# Fitting a nanobody to the helices of an HPt domain

A protein surface that mixes oily and polar side chains poses a chemical problem. Covering the oily groups is favorable, but any polar group buried along with them gives up water and needs something in return. The largely helical site considered here, on an HPt domain-containing protein from Desulfobulbales, is such a surface, with phenylalanines, leucines and a methionine among amides, threonines and histidines.

The target sequence: MSARQLSDRIRLFLCEQFQLTPDQVAEMMPNFIATLSVHMENLERSLAADDPLVIGKAGHTIKGALLNLGLTDYAELAYAIEKMGKGGDRSADYKALVANLRRLITPLIG

The starting binder, a 114-residue nanobody: QVQLQESGGGLVQAGGSLRLSCAASGSISNFNIAGWYRQAPGKQREFVAISFDDYTRYAGSVKGRFTISRDNAKNTVYLQMNSLEPEDTAVYYCNVLVELTLYWGQGTQVTVSA

Computed backbone of the complex, before any changes:
Amino acid sequence: MSARQLSDRIRLFLCEQFQLTPDQVAEMMPNFIATLSVHMENLERSLAADDPLVIGKAGHTIKGALLNLGLTDYAELAYAIEKMGKGGDRSADYKALVANLRRLITPLIG
Amino acid sequence: QVQLQESGGGLVQAGGSLRLSCAASGSISNFNIAGWYRQAPGKQREFVAISFDDYTRYAGSVKGRFTISRDNAKNTVYLQMNSLEPEDTAVYYCNVLVELTLYWGQGTQVTVSA
Repeated sequence: MSARQLSDRIRLFLCEQFQLTPDQVAEMMPNFIATLSVHMENLERSLAADDPLVIGKAGHTIKGALLNLGLTDYAELAYAIEKMGKGGDRSADYKALVANLRRLITPLIG
Repeated sequence: QVQLQESGGGLVQAGGSLRLSCAASGSISNFNIAGWYRQAPGKQREFVAISFDDYTRYAGSVKGRFTISRDNAKNTVYLQMNSLEPEDTAVYYCNVLVELTLYWGQGTQVTVSA
């Protein structure tokens, strides 16, 4: 999905939910992108811990940010990481799951 | 599901201050978008303030006078209202976005007398 398509999804969702104008959401968009970037980076850094619980907690955080932006399909990917990590699943390929989420949101966050 | 309860409204003289509280029945965090809205008699509900992570934004008419804040340990969102004017008279509503659902409180009345 392109950067514009992702931005339009966020805008439509937030305008509808918060009764905000498109201009108000546009002013907020850089902060949403910056926050999402930080959480994606933190999730990627969590892989170095080699600890499912640490990875799962980072997955929880980015899931919350994605849900707040109305990106439900991406939030489901983050939820899978959260659930496996918090459940202590050492058989999951967390590097592949995290890389897939990064790839899908990169058009928005860079 | 989340229930929101506003408190802290009341009658105050112009130039006074009030602090509104919005207590959530479930856990909220900085990553839950939270806001304050108000509705004066005969008018549409209007945006007052919104908070997301470290970002805050205010309606022009309240900027510099009102401050949105949170205490996540208490699952509570606040609106500090300073230098109140009669035009601030309204029912104030909080909202919080939790897992794709925007929850609203029932409102608290603020009345500012001249």

All structures and binding outcomes here are computed rather than measured. Numbering runs sequentially along each chain and follows no antibody scheme.

The nanobody starts out touching the target with all three binding loops (CDR1, CDR2 and CDR3) and part of its framework. Each mutant is made from the best design so far, the incumbent, and compared with it. All substitutions are in the binder.

## 1. Phe52Leu

Predicted affinity after Phe52Leu stands below that of the starting design, which remains the incumbent. Phe52, in CDR2, rests against target Phe32, Thr35 and Asn68, whereas the mutant cannot be placed reliably. Leucine is also hydrophobic, so the ring's size or flatness may be what matters.

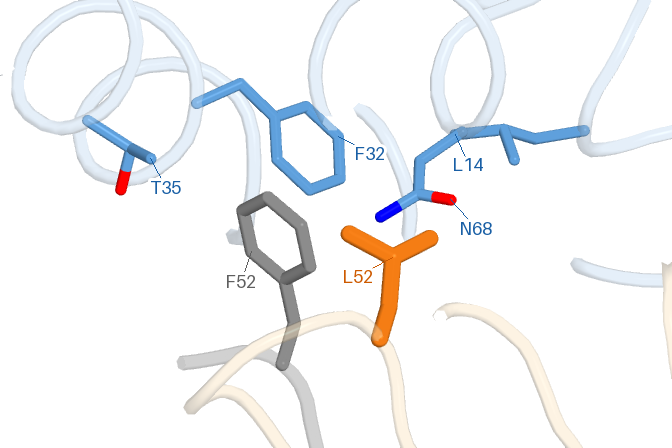
Phe52Leu, with the old side chain in gray, the new one in orange, and target Leu14, Phe32, Thr35 and Asn68 in blue. Only one of the repeated predictions is pictured each time, with dashes for its possible hydrogen bonds; the text follows the consensus of the predictions, so the two can differ.

## 2. Asp53Pro and Glu99Asp

Bearing Asp53Pro and Glu99Asp, the binder is predicted to bind less strongly, and neither is kept. In the incumbent, Asp53 of CDR2 meets target Thr35, while Glu99 of CDR3 grazes target Leu67. No dependable pose emerges for the mutant. Proline could restrict the loop's backbone, but the two effects cannot be separated.

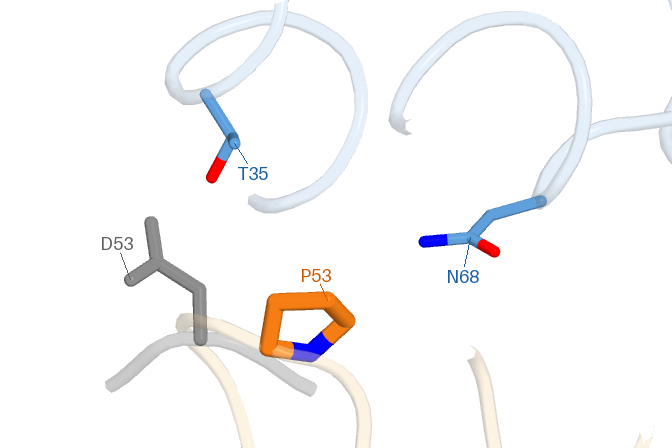
Asp53Pro beside target Thr35 and Asn68.

## 3. Tyr55Asn

All told, the Tyr55Asn mutant is expected to bind about as well as the incumbent, which stays. The CDR2 tyrosine lies on target Met28 and Asn31, while asparagine only brushes target Gln24 and Glu27. The binder also sits differently, so the tie need not mean that the ring is dispensable in the original pose.

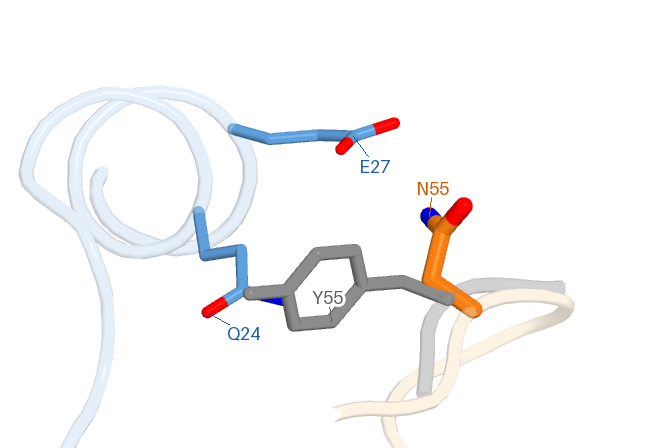
Tyr55Asn near target Gln24 and Glu27, with the old binder laid onto the new pose.

## 4. Asn32Tyr and Ile33Asn

After Asn32Tyr and Ile33Asn in CDR1, computed affinity falls below the incumbent's, and the pair is dropped. Asn32 hardly reaches target Asn68, but Ile33 sits against target Phe18 and Asn68, with a backbone hydrogen bond to the latter. The mutant's placement is uncertain. A polar amide may suit that spot poorly, or the added tyrosine may not fit.

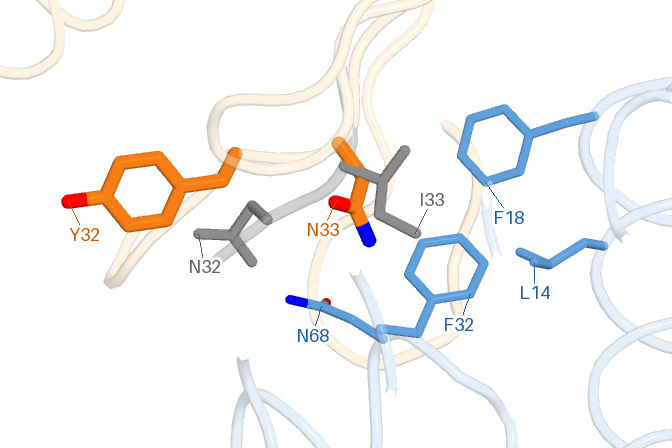
Ile33Asn and Asn32Tyr with target Leu14, Phe18, Phe32 and Asn68.

## 5. Phe31Glu and Arg57Lys

With Phe31Glu and Arg57Lys, the binder is predicted to bind more strongly, and it becomes the incumbent. In CDR1, Glu31 gives up the ring's contacts with target His39 and Thr61 but keeps the backbone hydrogen bond to target Asn68. In CDR2, Lys57 preserves arginine's salt bridge to target Glu27 and now leans on target Met28. Binder Ile33 also reaches target Phe32. Closer hydrophobic packing may explain the gain, though neither substitution can claim it alone.

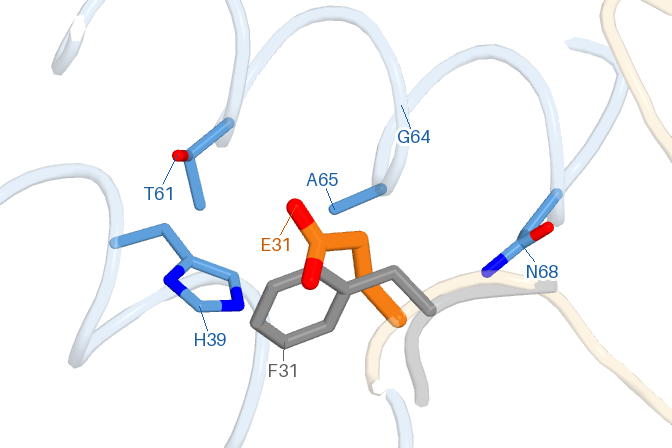
Phe31Glu among target His39, Thr61, Gly64, Ala65 and Asn68.

## 6. Ile50Trp

The Ile50Trp mutant is modelled as binding far more weakly, so isoleucine stays. This CDR2 residue touches target Phe18 and Met28, while tryptophan touches Met28 and Phe32. Binder Phe52 gains contact with target Asn68, but binder Ile33 loses target Phe32. The bulky indole plausibly crowds its neighbors.

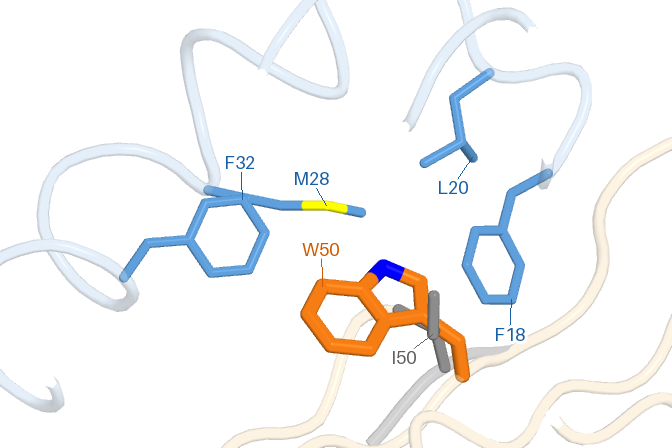
Ile50Trp with target Phe18, Leu20, Met28 and Phe32.

## 7. Leu97Ile

Expected affinity after Leu97Ile is lower than the incumbent's, and the substitution is set aside. Leu97, in CDR3, contacts target Phe13, Phe18 and Asn68. Isoleucine keeps the rings but misses Asn68. The two side chains are isomers, which points to shape, since isoleucine branches closer to the backbone.

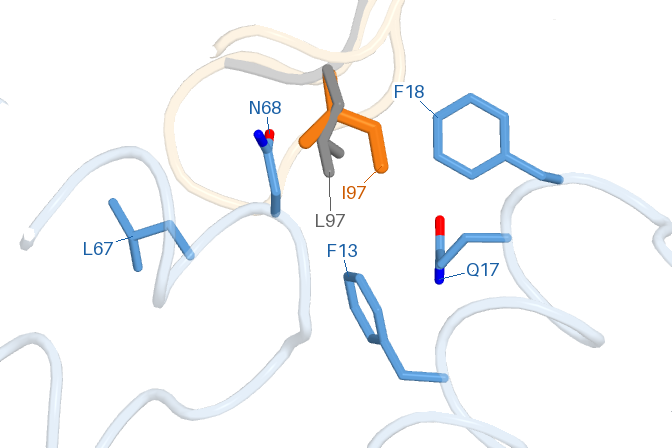
Leu97Ile with target Phe13, Gln17, Phe18, Leu67 and Asn68.

## 8. Glu31Leu

Carrying Glu31Leu, the binder is predicted to hold the target less strongly, so Glu31 remains. The backbone hydrogen bond to target Asn68 disappears, the pose changes, and leucine finds no lasting contact. The side chain may influence where this loop's backbone lies.

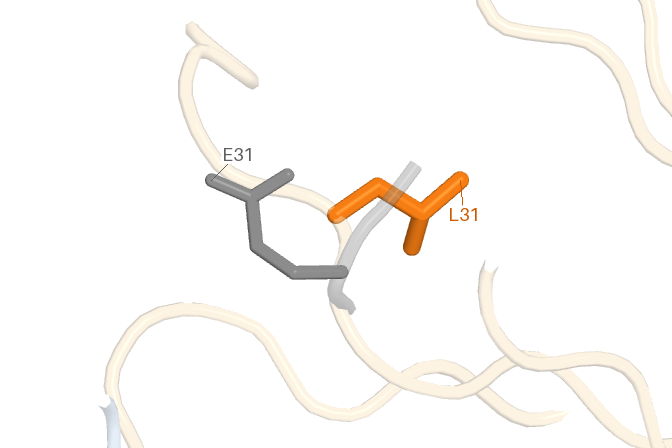
Glu31Leu, with the old binder laid onto the new pose and no target residue close enough to draw.

## 9. Tyr55Arg and Leu102Gly

Overall, the mutant combining Tyr55Arg and Leu102Gly is computed to bind far more weakly, and it is discarded. Tyr55 covers target Met28 and Asn31, and Leu102 of CDR3 covers target Phe18. The mutant has no trustworthy pose. Both substitutions remove hydrophobic surface, and either could be responsible.

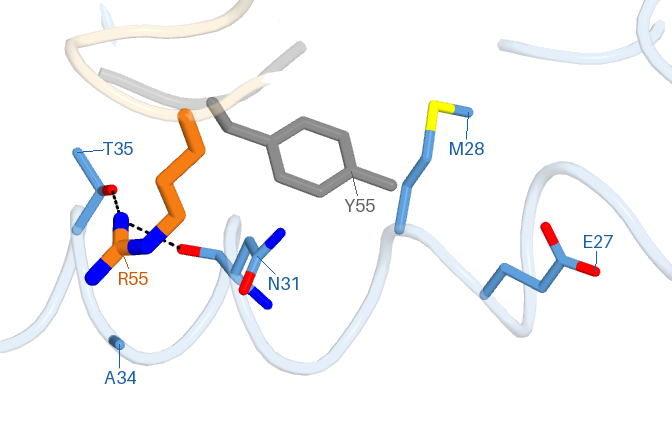
Tyr55Arg near target Glu27, Met28, Asn31, Ala34 and Thr35.

## 10. Glu31Leu and Ile33Val

With Glu31Leu and Ile33Val, predicted affinity lies far below that of the incumbent, which carries on. Glu31 supplies its backbone bond to target Asn68, and Ile33 nestles against target Phe18, Phe32 and Asn68. The mutant's contacts cannot be assigned with confidence. The drop exceeds that for Glu31Leu alone, suggesting that the shorter valine adds a cost.

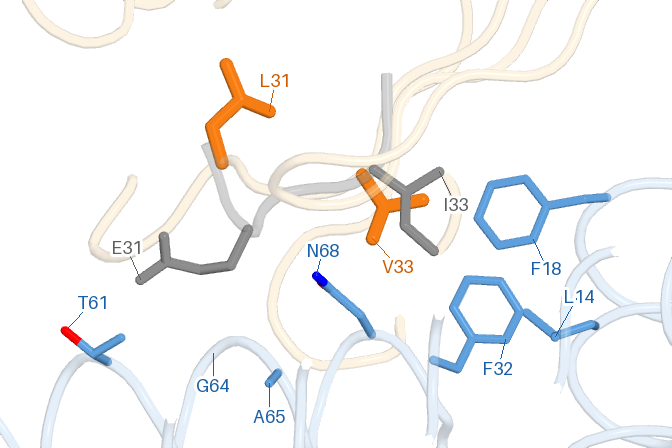
Ile33Val and Glu31Leu with target residues including Phe18, Phe32, Thr61 and Asn68.

## 11. Leu97Gln

Bearing Leu97Gln, the binder is expected to bind more strongly, and it takes over as incumbent. Glutamine leaves target Phe13 and Asn68, stays against Phe18, and both touches and hydrogen-bonds to target Gln17. Binder Leu100 gains a backbone hydrogen bond to Gln17 too, while losing target Phe13, and binder Ile50 loses target Phe18. Giving Gln17 polar partners appears to be worth more than the packing surrendered.

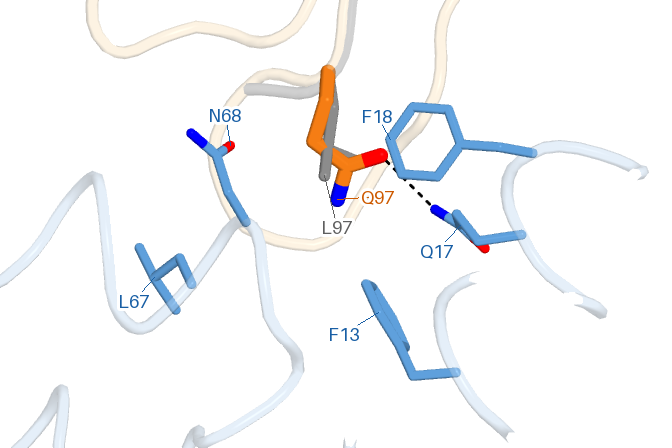
Leu97Gln with target Phe13, Gln17, Phe18, Leu67 and Asn68.

## 12. Glu99Gly

All told, the Glu99Gly mutant is predicted to bind more strongly, and it is carried forward. Glu99 lies against target Leu67, which glycine scarcely touches, while binder Phe52 picks up target Asn31. These contacts do not readily explain the gain.

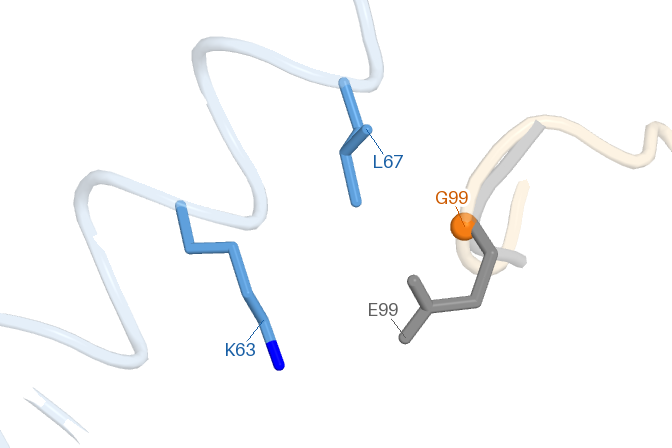
Glu99Gly beside target Lys63 and Leu67.

## 13. Glu31Asn and Gly99Ile

Modelled affinity after Glu31Asn and Gly99Ile stands below the incumbent's, and both are dropped. By now Glu31 touches target Thr61 and Gly64. The shorter, neutral asparagine retains only the backbone bond to target Asn68, while Ile99 restores packing against target Leu67. Lost reach at position 31 is a possible cause, but it is not isolated.

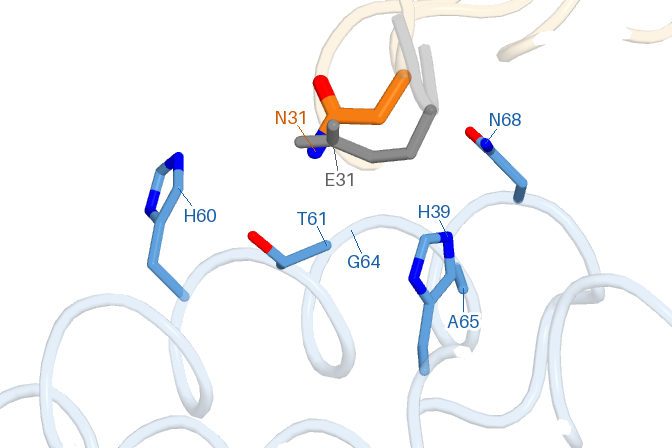
Glu31Asn with target residues including His39, Thr61, Gly64 and Asn68.

## 14. Asn32Asp and Tyr55Trp

With Asn32Asp and Tyr55Trp, the binder is predicted to bind much less strongly, leaving the incumbent in place. Position 32 still just skims target Asn68. Trp55 keeps tyrosine's contacts with target Met28 and Asn31 and adds a hydrogen bond to Asn31. Elsewhere, binder Phe52 loses target Asn31, binder Gln97 loses its bond to target Gln17, and binder Leu100 loses target Leu67. The wider disruption seems to outweigh the local gain.

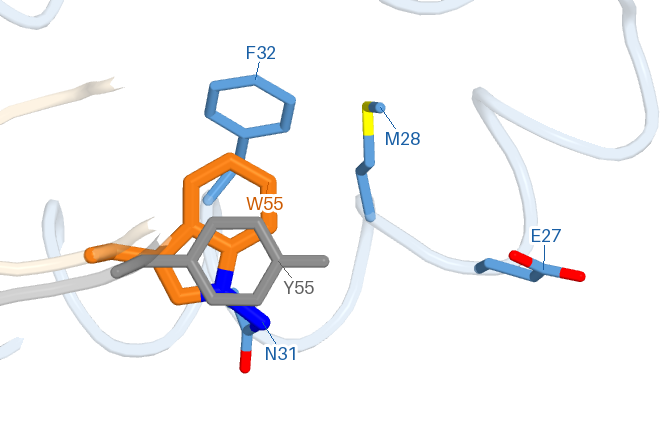
Tyr55Trp with target Glu27, Met28, Asn31 and Phe32.

## 15. Gln97Leu

The Gln97Leu mutant, a reversion, is computed to bind more weakly, so glutamine stays. Leucine recovers target Phe13 and Asn68, and binder Ile50 regains target Phe18, but the side chain's hydrogen bond to target Gln17 goes. This supports the inference that polar pairing counts for more here than extra packing.

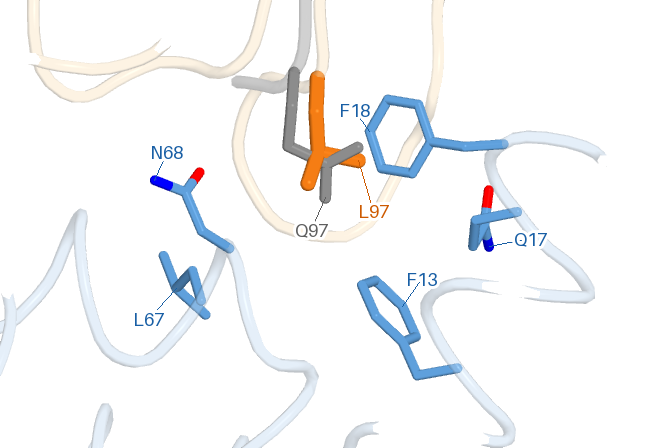
Gln97Leu with target Phe13, Gln17, Phe18, Leu67 and Asn68.

## 16. Asp53Gly and Gly99Asp

After Asp53Gly and Gly99Asp, predicted affinity rises above the incumbent's, and both are adopted. Gly53 forfeits a hydrogen bond to target His39 and most of the contact with target Thr35, while Asp99 settles against target Leu67. Backbone hydrogen bonds appear from binder Phe52 to target Thr35 and from binder Ile33 to target Asn68. Binder Glu31 reaches target Ala65, although Phe52 leaves target Asn31. Glycine's flexibility may let CDR2 seat better, but the credit belongs to the pair.

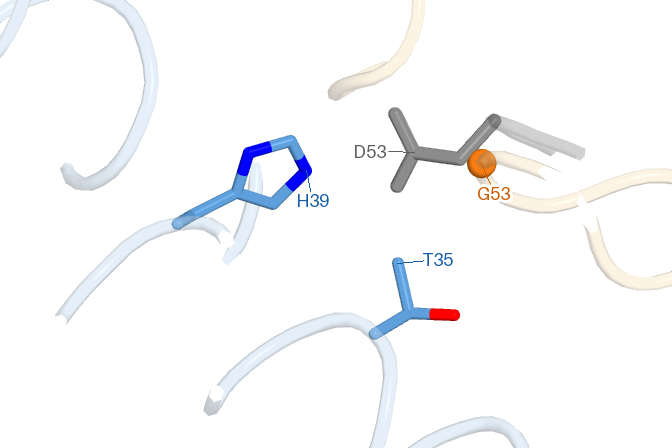
Asp53Gly beside target Thr35 and His39.

## 17. Glu31Val

Bearing Glu31Val, the binder is expected to bind far less strongly, and glutamate is retained. Valine keeps the backbone bond to target Asn68 but loses target Thr61, Gly64 and Ala65. The new backbone bonds of binder Ile33 and Phe52 also vanish, as does the contact of framework Phe47 with target Met28. A short, branched side chain here apparently unsettles much of the interface.

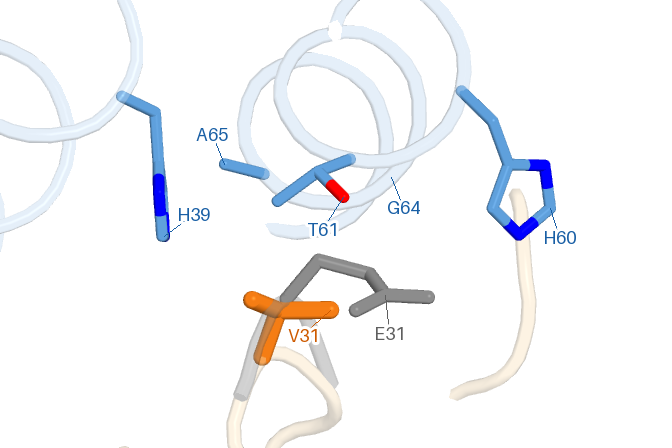
Glu31Val among target His39, His60, Thr61, Gly64 and Ala65.

## What this target wants from a binder

The best design is mutant 16, which differs from the start by Phe31Glu, Asp53Gly, Arg57Lys, Leu97Gln and Glu99Asp. It is predicted to bind far more strongly than the starting nanobody, with a confidently modelled interface.

Its sequence: QVQLQESGGGLVQAGGSLRLSCAASGSISNENIAGWYRQAPGKQREFVAISFGDYTKYAGSVKGRFTISRDNAKNTVYLQMNSLEPEDTAVYYCNVQVDLTLYWGQGTQVTVSA

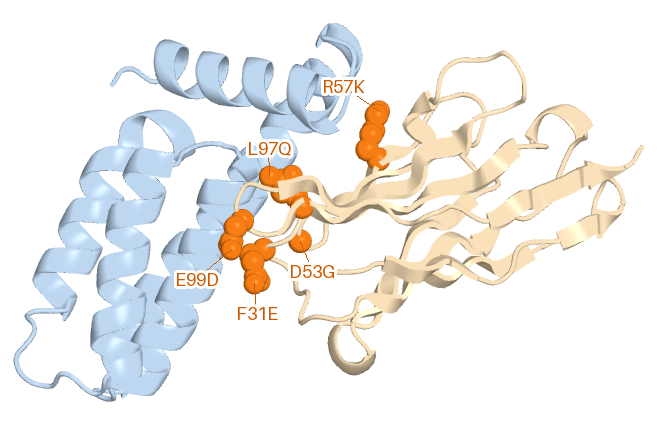
The final complex, with the target in pale blue, the binder in pale orange and the side chains that differ from the start as orange spheres.

The predictions favor a closely fitted hydrophobic center. Binder Ile33, Phe47, Ile50, Phe52, Tyr55 and Leu102 together cover target Phe18, Leu20, Met28 and Phe32. An aromatic ring suits position 52, and isoleucine suits positions 33 and 50.

Around that center, they favor specific polar partners: binder Gln97 for target Gln17, a positive charge at binder position 57 for target Glu27, and framework Tyr37 for the backbone of target Phe18. Glutamate is the preferred residue among those tried at binder position 31, where it lies along target Thr61, Gly64 and Ala65 without a salt bridge. Backbone hydrogen bonds tie CDR1 to target Asn68, CDR2 to Thr35 and CDR3 to Gln17. Binder Gly53 and Asp99 are favored as a pair.

In the binder, the predictions argue against leucine or valine at 31, tryptophan at 50, leucine at 52, and leucine or isoleucine at 97. They also favor judging each substitution across the whole interface, because a new contact at one position can come with losses at several others.